Scientist: The target is a helix-turn-helix transcriptional regulator from Priestia: MMRKVIGQRLLELRESRGLPRLKVAEDIGYDQSNLSKVEKGTYAASPELLKTLAEYFNVSVAYFYGEEQEVPKELEDIGVEWISFAKEMEQENITPERIKRYIEVIKNLQKDL

The starting antibody Fv is: VH: EVQLVESGGGLVQPGGSLRLSCAASGLSFDESLSRWVRQAPGKGLEWVSLIFRSERTYYADSVKGRFIISRHNSKNILYLQMNSLRAEDTAVYFCARFDNDDEKIVWGQGTAVTVSA VL: DIQLTQSPSFLSASVGDRVTITCRASQGINNNLAWYQQKPGRAPKLLIYAASSLESGVPSRFSGSGSGTVFTLTISSLQPEDFATYYCQQNLTPPWTFGQGTKLEIK

Here is the predicted structure of the unmutated complex.
Amino acid sequence: MMRKVIGQRLLELRESRGLPRLKVAEDIGYDQSNLSKVEKGTYAASPELLKTLAEYFNVSVAYFYGEEQEVPKELEDIGVEWISFAKEMEQENITPERIKRYIEVIKNLQKDL
Amino acid sequence: EVQLVESGGGLVQPGGSLRLSCAASGLSFDESLSRWVRQAPGKGLEWVSLIFRSERTYYADSVKGRFIISRHNSKNILYLQMNSLRAEDTAVYFCARFDNDDEKIVWGQGTAVTVSA
Amino acid sequence: DIQLTQSPSFLSASVGDRVTITCRASQGINNNLAWYQQKPGRAPKLLIYAASSLESGVPSRFSGSGSGTVFTLTISSLQPEDFATYYCQQNLTPPWTFGQGTKLEIK
């Protein structure tokens, strides 16, 4: 159930940062009662809310869906450019499988250096 | 309101094992974020391990593969299984938990572990 | 791993003094920094979370500031009960490393 996954991820993130719910709610301009309902999984989080929370906590939106993304060391340097690269690859119909293969090659070069 | 009490510390020989327990009293049955922190005699604080609400676990490199964090939700107890103990594991071990009702981190008072021949 | 370096490691001061302790992170951690006070034989006590937010029940003479890589804890007027060791800790990502500590002693 996606609401419960999102809510659990939000709650454990807030717990890990030691943050009161009221502080998070005030900082992002959201109602504290509704934030509590999102944490419990009884209220759906809008895509806009998840984007705001991701920026606030400095995590990707994917974090809330139960995914942690690991980026190869060499690709971390390309930050914003990596996102632009991925969008360009999608527009050129380059598959995720091909992108994963390229990343694997980069990792092997890192080991040889 | 939430109180944490560690137990299971003691004297053990190198290569031995101990299991630390951290019992919580008070409200939370929920599987709130929990962690172990240690302090060697005369030294600073060192984070050891944590278990997320989702049961994902993380370990310091110095203990990875030797220590296992776990919990028993119905008994509200956090565990640290310590295997293949070394002299450098000698420390006071603290547990800490986020209290969901007060939205504060709560610390135990620590249990001493001595690893010596 | 994110390393935290505190300065000074050792500080001698008198009751009534204003003191400042600095914590430097090896990479940006936004405001994900906590300050702890610890007295001998005691558990750590949280003073400041989110770099600058005062924990409830902590005296207002304690304040925190900073963002990114450099953070400070300030005690505006030292009291006898403030002589302790102070630690910074980052909680952006595991391992949740601590600084090496700053021991604050009476002069």

All structures and binding outcomes here are predicted, not measured.

Numbering each chain sequentially, with target residues unprefixed, H:Phe52 touches Glu12 and L:Asn32 hydrogen-bonds to Arg17. What is the expected outcome of H:p.Phe52Tyr/L:p.Asn32Gln?

Colleague: Probably unchanged binding, so the start remains the reference. Tyrosine still touches Glu12. Glutamine rests against Arg17 without the hydrogen bond, which may therefore matter little.

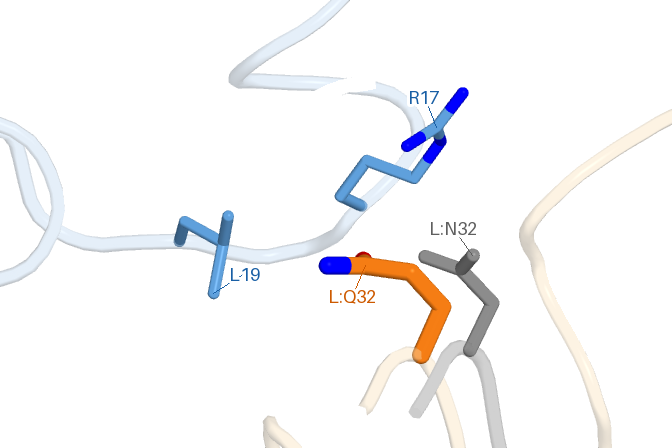
L:p.Asn32Gln, old side chain gray and new orange, with target Arg17 and Leu19 in blue. Here and below, any dashes link polar atoms that lie close in one sampled model; the text counts only contacts that most of the models share.

Scientist: H:Leu33 touches Glu15 and Ser16, and H:Phe52 touches Glu12. Would H:p.Leu33Asn/H:p.Phe52Leu make the complex more or less stable?

Colleague: About equally stable, as modelled. Leucine retains the Glu12 contact, and asparagine bonds to Glu12's backbone, perhaps offsetting lost Ser16 contacts.

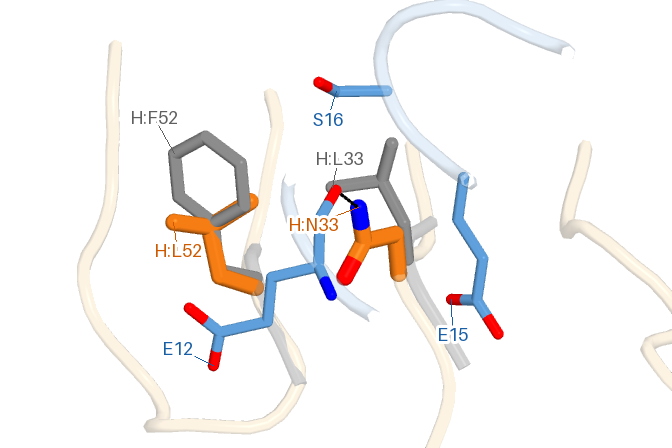
H:p.Leu33Asn/H:p.Phe52Leu with Glu12, Glu15 and Ser16.

Scientist: Neither H:Glu55 nor H:Asp101 consistently touches the target. Does H:p.Glu55Gly/H:p.Asp101Glu make the binder stickier?

Colleague: No, it is predicted to be about equally sticky. Neither replacement engages the target either.

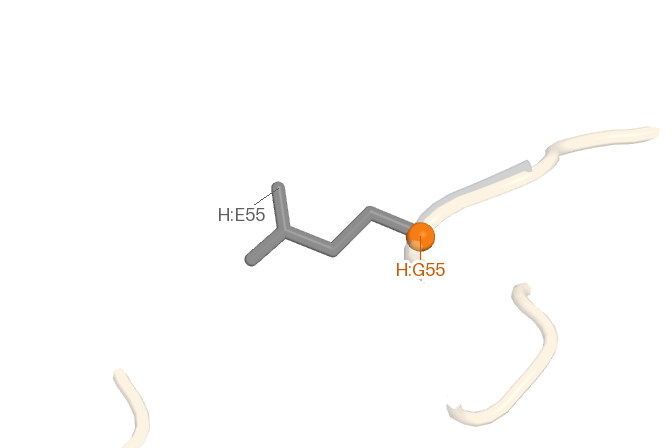
H:p.Glu55Gly, with the old binder overlaid on the new pose and no target residue close enough to draw.

Scientist: H:Arg56 salt-bridges Glu12 and Glu68, while H:Phe98 lies against Glu15 and Gly18. Is H:p.Arg56Lys/H:p.Phe98Glu predicted to strengthen or weaken binding?

Colleague: Predicted to weaken it, with no reliable placement of the binder. A new carboxylate near Glu15 could be repelled, though lysine may also contribute.

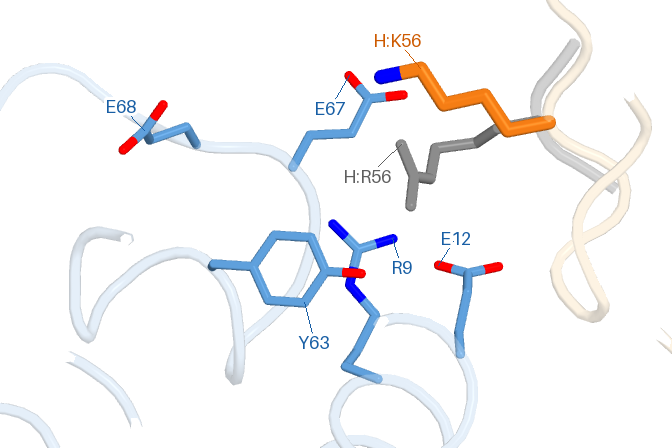
H:p.Arg56Lys with Arg9, Glu12 and Glu68.

Scientist: H:Leu33 touches Glu15 and Ser16, and L:Trp96 touches Ser16. How's binding affected by H:p.Leu33Val/L:p.Trp96Arg?

Colleague: Positively, in the prediction, and this becomes the reference. The binder shifts, valine also reaches Glu12, and arginine hydrogen-bonds to Ser16 despite nearby Arg17. The smaller side chain and new donor may improve the fit, but their effects aren't separable.

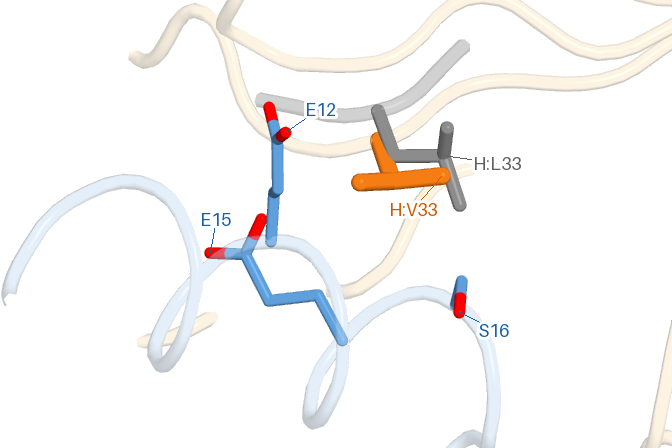
H:p.Leu33Val with Glu12, Glu15 and Ser16.

Scientist: H:Phe52 now touches Glu12 and Ser16, and H:Glu103 salt-bridges Arg14 and Arg21. What is expected from H:p.Phe52Pro/H:p.Glu103Gln?

Colleague: Probably greatly diminished binding, and no dependable pose emerges. Neutral glutamine cannot form those salt bridges, and proline may distort CDR-H2.

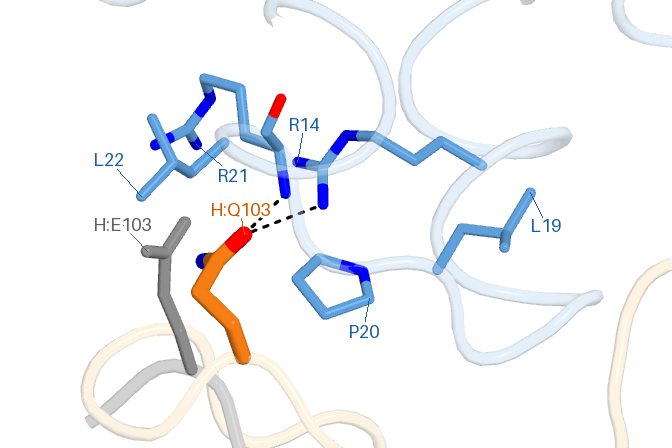
H:p.Glu103Gln with Arg14, Pro20 and Arg21.

Scientist: H:Tyr58 has no lasting contact in this reference, while H:Asn100 touches and hydrogen-bonds to Glu15. Would H:p.Tyr58Glu/H:p.Asn100Ser make the complex more or less stable?

Colleague: Much more stable by prediction, so both carry forward. Serine keeps the Glu15 bond, glutamate finds no lasting partner, and L:Asn91 regains a bond to Ser16's backbone. These small changes don't explain so large a gain.

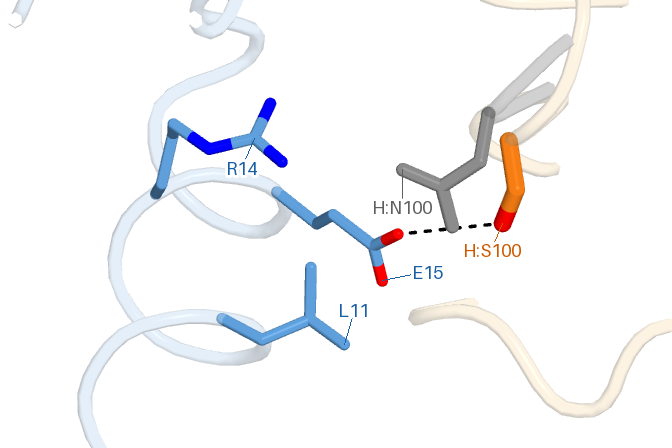
H:p.Asn100Ser with Leu11, Arg14 and Glu15.

Scientist: H:Asp102 has no regular target partner, and L:Leu92's backbone bonds to Arg17. Does H:p.Asp102His/L:p.Leu92Met make the binder stickier?

Colleague: Yes, stickier as modelled, making this the reference. Methionine keeps that bond and reaches Asn58, while L:Asn32 recovers its Arg17 bond. The added contacts may help, though histidine could contribute without steadily touching the target.

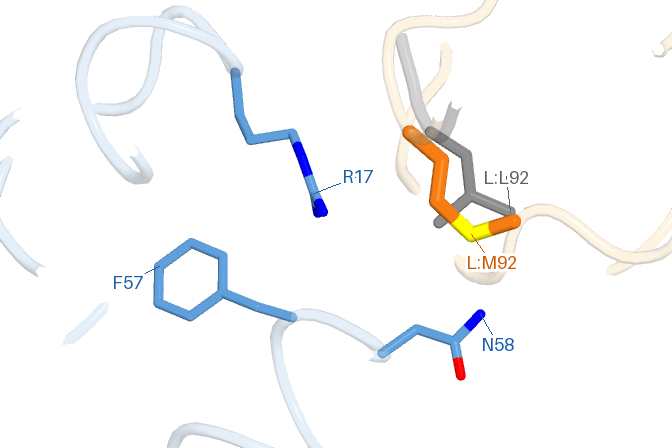
L:p.Leu92Met with Arg17, Phe57 and Asn58.

Scientist: L:Asn31 grazes Asp27 and Tyr56, and L:Arg96 bonds to Ser16's backbone. Should L:p.Asn31Arg/L:p.Arg96Asp strengthen or weaken binding?

Colleague: It is predicted to weaken it. Neither replacement holds a contact, and H:Arg53 loses packing against Glu12 and Glu15. Aspartate might seem suited to nearby Arg17, but it is short and cannot donate to a backbone carbonyl, which may matter more.

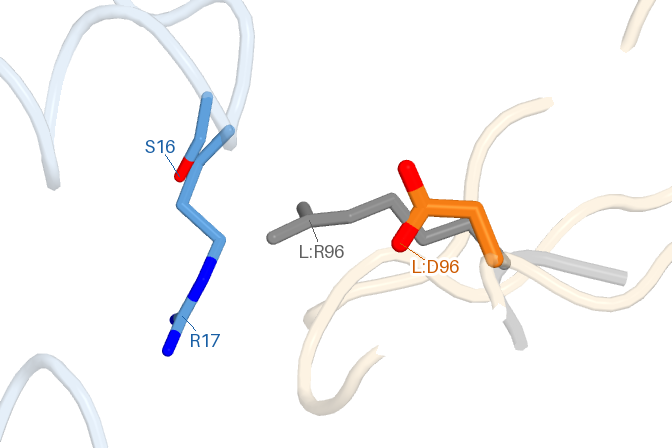
L:p.Arg96Asp with Ser16 and Arg17.

Scientist: H:Val33 touches Glu12, Glu15 and Ser16, while H:Arg56 salt-bridges Glu12 and bonds to Tyr63. How's binding affected by H:p.Val33Asn/H:p.Arg56Asn?

Colleague: Very negatively, by prediction. H:Asn33 loses the Glu12 contact and a backbone bond to Glu15, and H:Asn56 only brushes Arg9 and Glu12. Since an earlier design tolerates H:Asn33, the lost salt bridge is a suspect, although the surrounding residues differ.

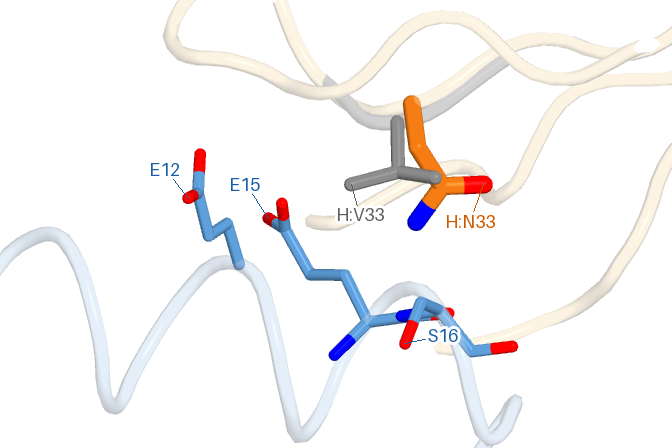
H:p.Val33Asn with Glu12, Glu15 and Ser16.

Scientist: H:Arg35 bonds to Glu15's backbone, and H:Phe52 touches Glu12 and Ser16. What is the expected outcome of H:p.Arg35Trp/H:p.Phe52Tyr?

Colleague: Probably unchanged binding, so the reference stays. Tyrosine preserves the packing and tryptophan makes no lasting contact, suggesting that the arginine's bond is dispensable.

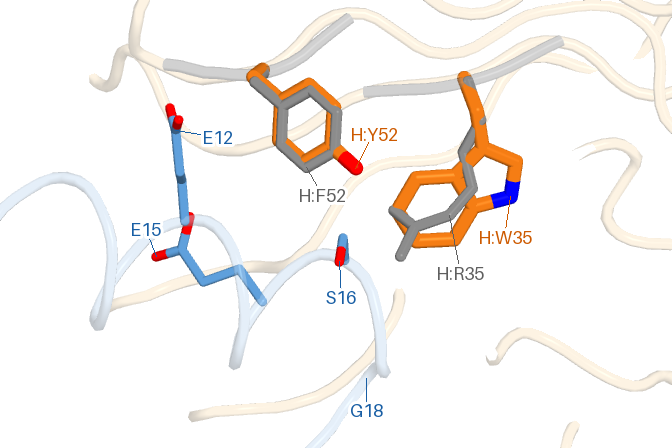
H:p.Arg35Trp/H:p.Phe52Tyr with Glu12, Glu15 and Ser16.

Scientist: H:Arg35 has that Glu15 bond, and framework residue L:Tyr49 lies against Pro20 and Lys23. Would H:p.Arg35Pro/L:p.Tyr49Met make the complex more or less stable?

Colleague: Far less stable, as computed. Methionine keeps only Pro20, proline has no steady partner, and H:Val33 loses its Glu15 bond. Proline may disturb the strand supporting H:Val33, and losing the aromatic ring may add to the cost.

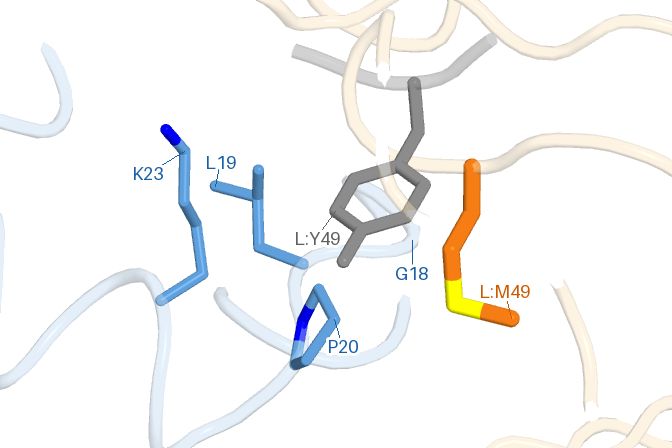
L:p.Tyr49Met with Pro20 and Lys23.

Scientist: H:Ser54 bonds to Glu12 through backbone and side chain, and L:Asn30 skims Glu55, Tyr56 and Asn58. Does H:p.Ser54Thr/L:p.Asn30Glu make the binder stickier?

Colleague: No, about equally sticky in the prediction. Threonine, which also has a hydroxyl, keeps the bonds and reaches Gln8. Glutamate touches Asn58, but L:Met92 loses its contacts, so gains and losses may cancel.

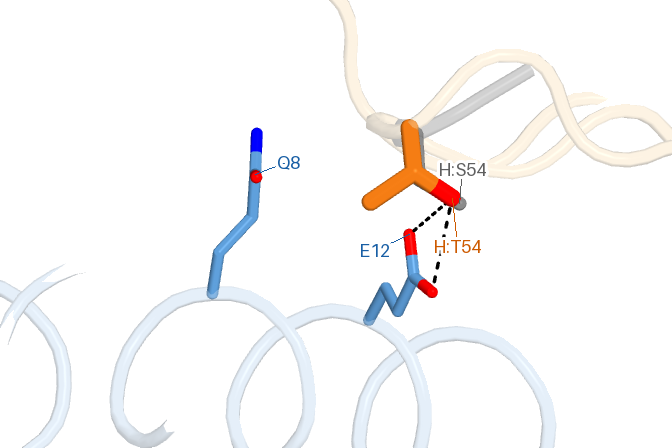
H:p.Ser54Thr with Gln8 and Glu12.

Scientist: H:Val33 and H:Ser54 both engage Glu12. Is H:p.Val33Ala/H:p.Ser54Gly predicted to strengthen or weaken binding?

Colleague: Predicted to weaken it greatly. Alanine no longer reaches Glu12, and glycine keeps only the backbone bond. H:Arg53 and L:Arg96 also lose hydrogen bonds, so trimming both side chains probably loosens the fit along this helix.

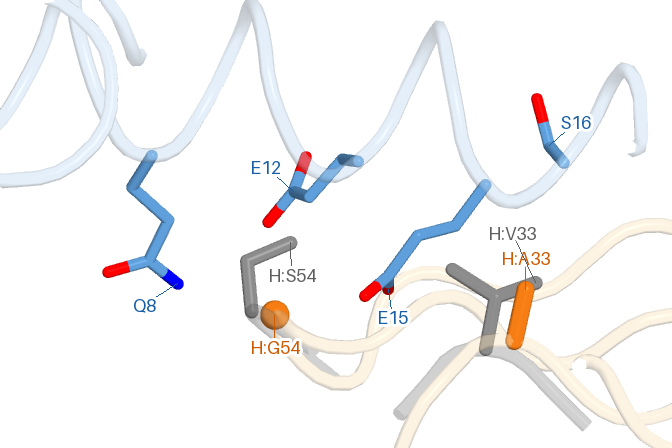
H:p.Val33Ala/H:p.Ser54Gly with Glu12, Glu15 and Ser16.

Scientist: H:Arg53 salt-bridges Glu15, and H:Arg56 does the same with Glu12. How's binding affected by H:p.Arg53Lys/H:p.Arg56Gln?

Colleague: Negatively, as modelled. Lysine still touches Leu11 and Glu12, and glutamine bonds to Arg9 and Gln69, but both salt bridges disappear, the likely cost. Keeping a positive charge doesn't preserve the Glu15 pairing here.

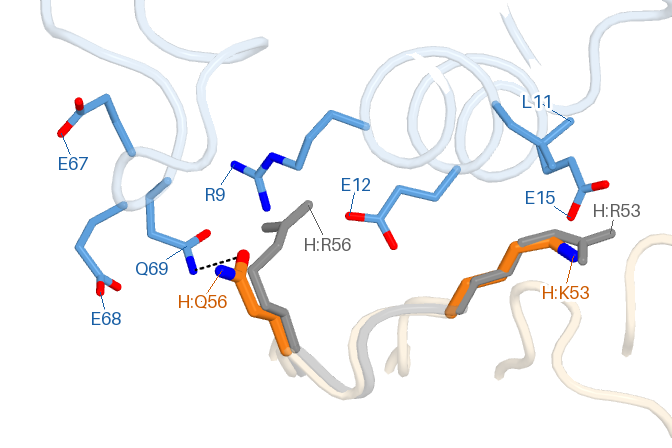
H:p.Arg53Lys/H:p.Arg56Gln with Arg9, Glu12, Glu15 and Gln69.

Scientist: H:Arg35 and L:Arg96 bond to the backbones of Glu15 and Ser16, respectively. What is expected from H:p.Arg35Leu/L:p.Arg96Ser?

Colleague: Probably diminished binding. Neither replacement stays in contact, and H:Arg53 and H:Phe98 lose some packing. Because tryptophan can replace H:Arg35, losing L:Arg96 seems the likelier cause.

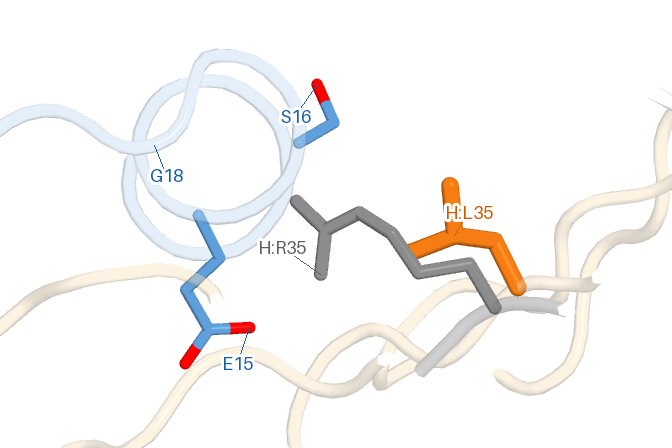
H:p.Arg35Leu with Glu15, Ser16 and Gly18.

Scientist: H:Arg56 pairs with Glu12, and H:Glu103 with Arg14 and Arg21. Would H:p.Arg56Leu/H:p.Glu103Ser make the complex more or less stable?

Colleague: Less stable, by prediction. Leucine touches Glu68 and serine touches Pro20, but this packing apparently cannot replace the complementary charges.

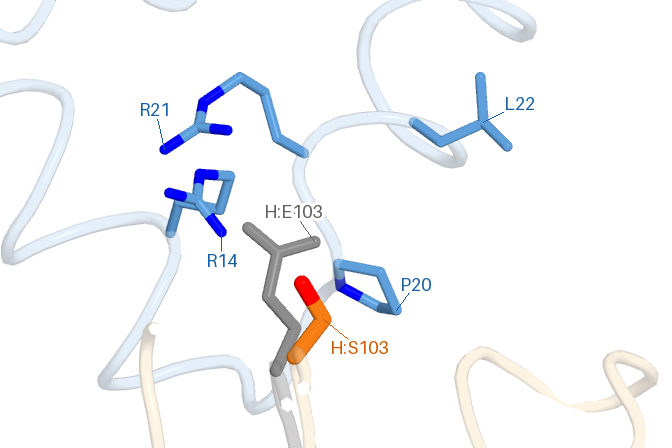
H:p.Glu103Ser with Arg14, Pro20 and Arg21.

Scientist: H:Phe98 covers Glu15, Gly18 and Leu19, while H:Ser100 now only grazes Glu15. Does H:p.Phe98Ile/H:p.Ser100Arg make the binder stickier?

Colleague: No, it is expected to be less sticky. Isoleucine keeps only Glu15, arginine finds no lasting partner, and some light-chain contacts vanish. A flat ring may better cover the surface left open by Gly18's lack of a side chain.

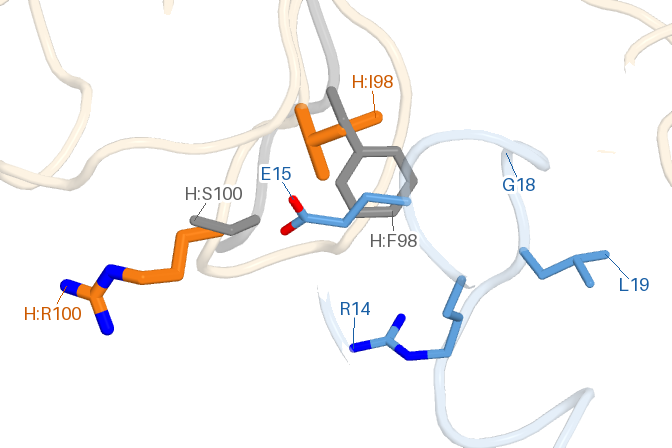
H:p.Phe98Ile/H:p.Ser100Arg with Glu15, Gly18 and Leu19.

Scientist: Which design is best overall?

Colleague: The reference carrying H:p.Leu33Val/H:p.Tyr58Glu/H:p.Asn100Ser/H:p.Asp102His/L:p.Leu92Met/L:p.Trp96Arg. It is predicted to bind far better than the start, with a confidently modelled interface: VH: EVQLVESGGGLVQPGGSLRLSCAASGLSFDESVSRWVRQAPGKGLEWVSLIFRSERTEYADSVKGRFIISRHNSKNILYLQMNSLRAEDTAVYFCARFDSDHEKIVWGQGTAVTVSA VL: DIQLTQSPSFLSASVGDRVTITCRASQGINNNLAWYQQKPGRAPKLLIYAASSLESGVPSRFSGSGSGTVFTLTISSLQPEDFATYYCQQNMTPPRTFGQGTKLEIK

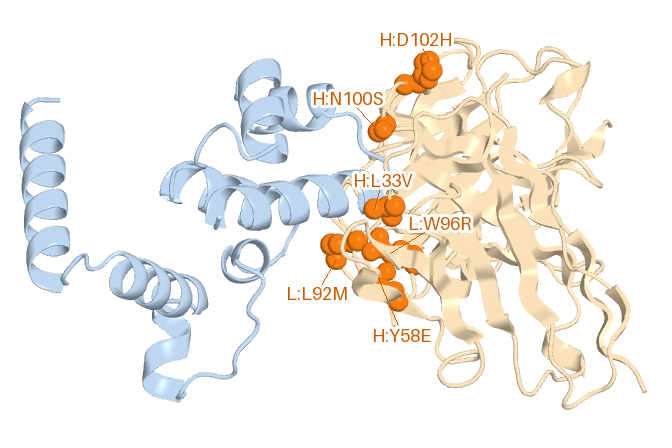
The final complex, target pale blue and binder pale orange, with side chains that differ from the start as orange spheres.

Scientist: What does this target want from a binder?

Colleague: The substitutions come in pairs, so individual preferences are inferences. Along the target helix, the predictions favor H:Arg53 and H:Arg56 opposite Glu15 and Glu12, compact branched H:Val33, and a hydroxyl from H:Ser54 or threonine. Acidic H:Glu103 complements Arg14 and Arg21.

Around the helix end and following loop, they favor aromatic H:Phe98 and L:Tyr49, with hydrogen bonds from L:Asn91 and the long donor L:Arg96, while flexible L:Met92 reaches Asn58. They also favor H:Glu58 together with H:Ser100, for unclear reasons.

H:Phe52 appears to tolerate tyrosine or leucine. The predictions argue against removing the salt bridges, shrinking H:Val33 and H:Ser54 together, replacing H:Phe98 or L:Arg96 with an acid, or putting proline in place of H:Arg35 or H:Phe52.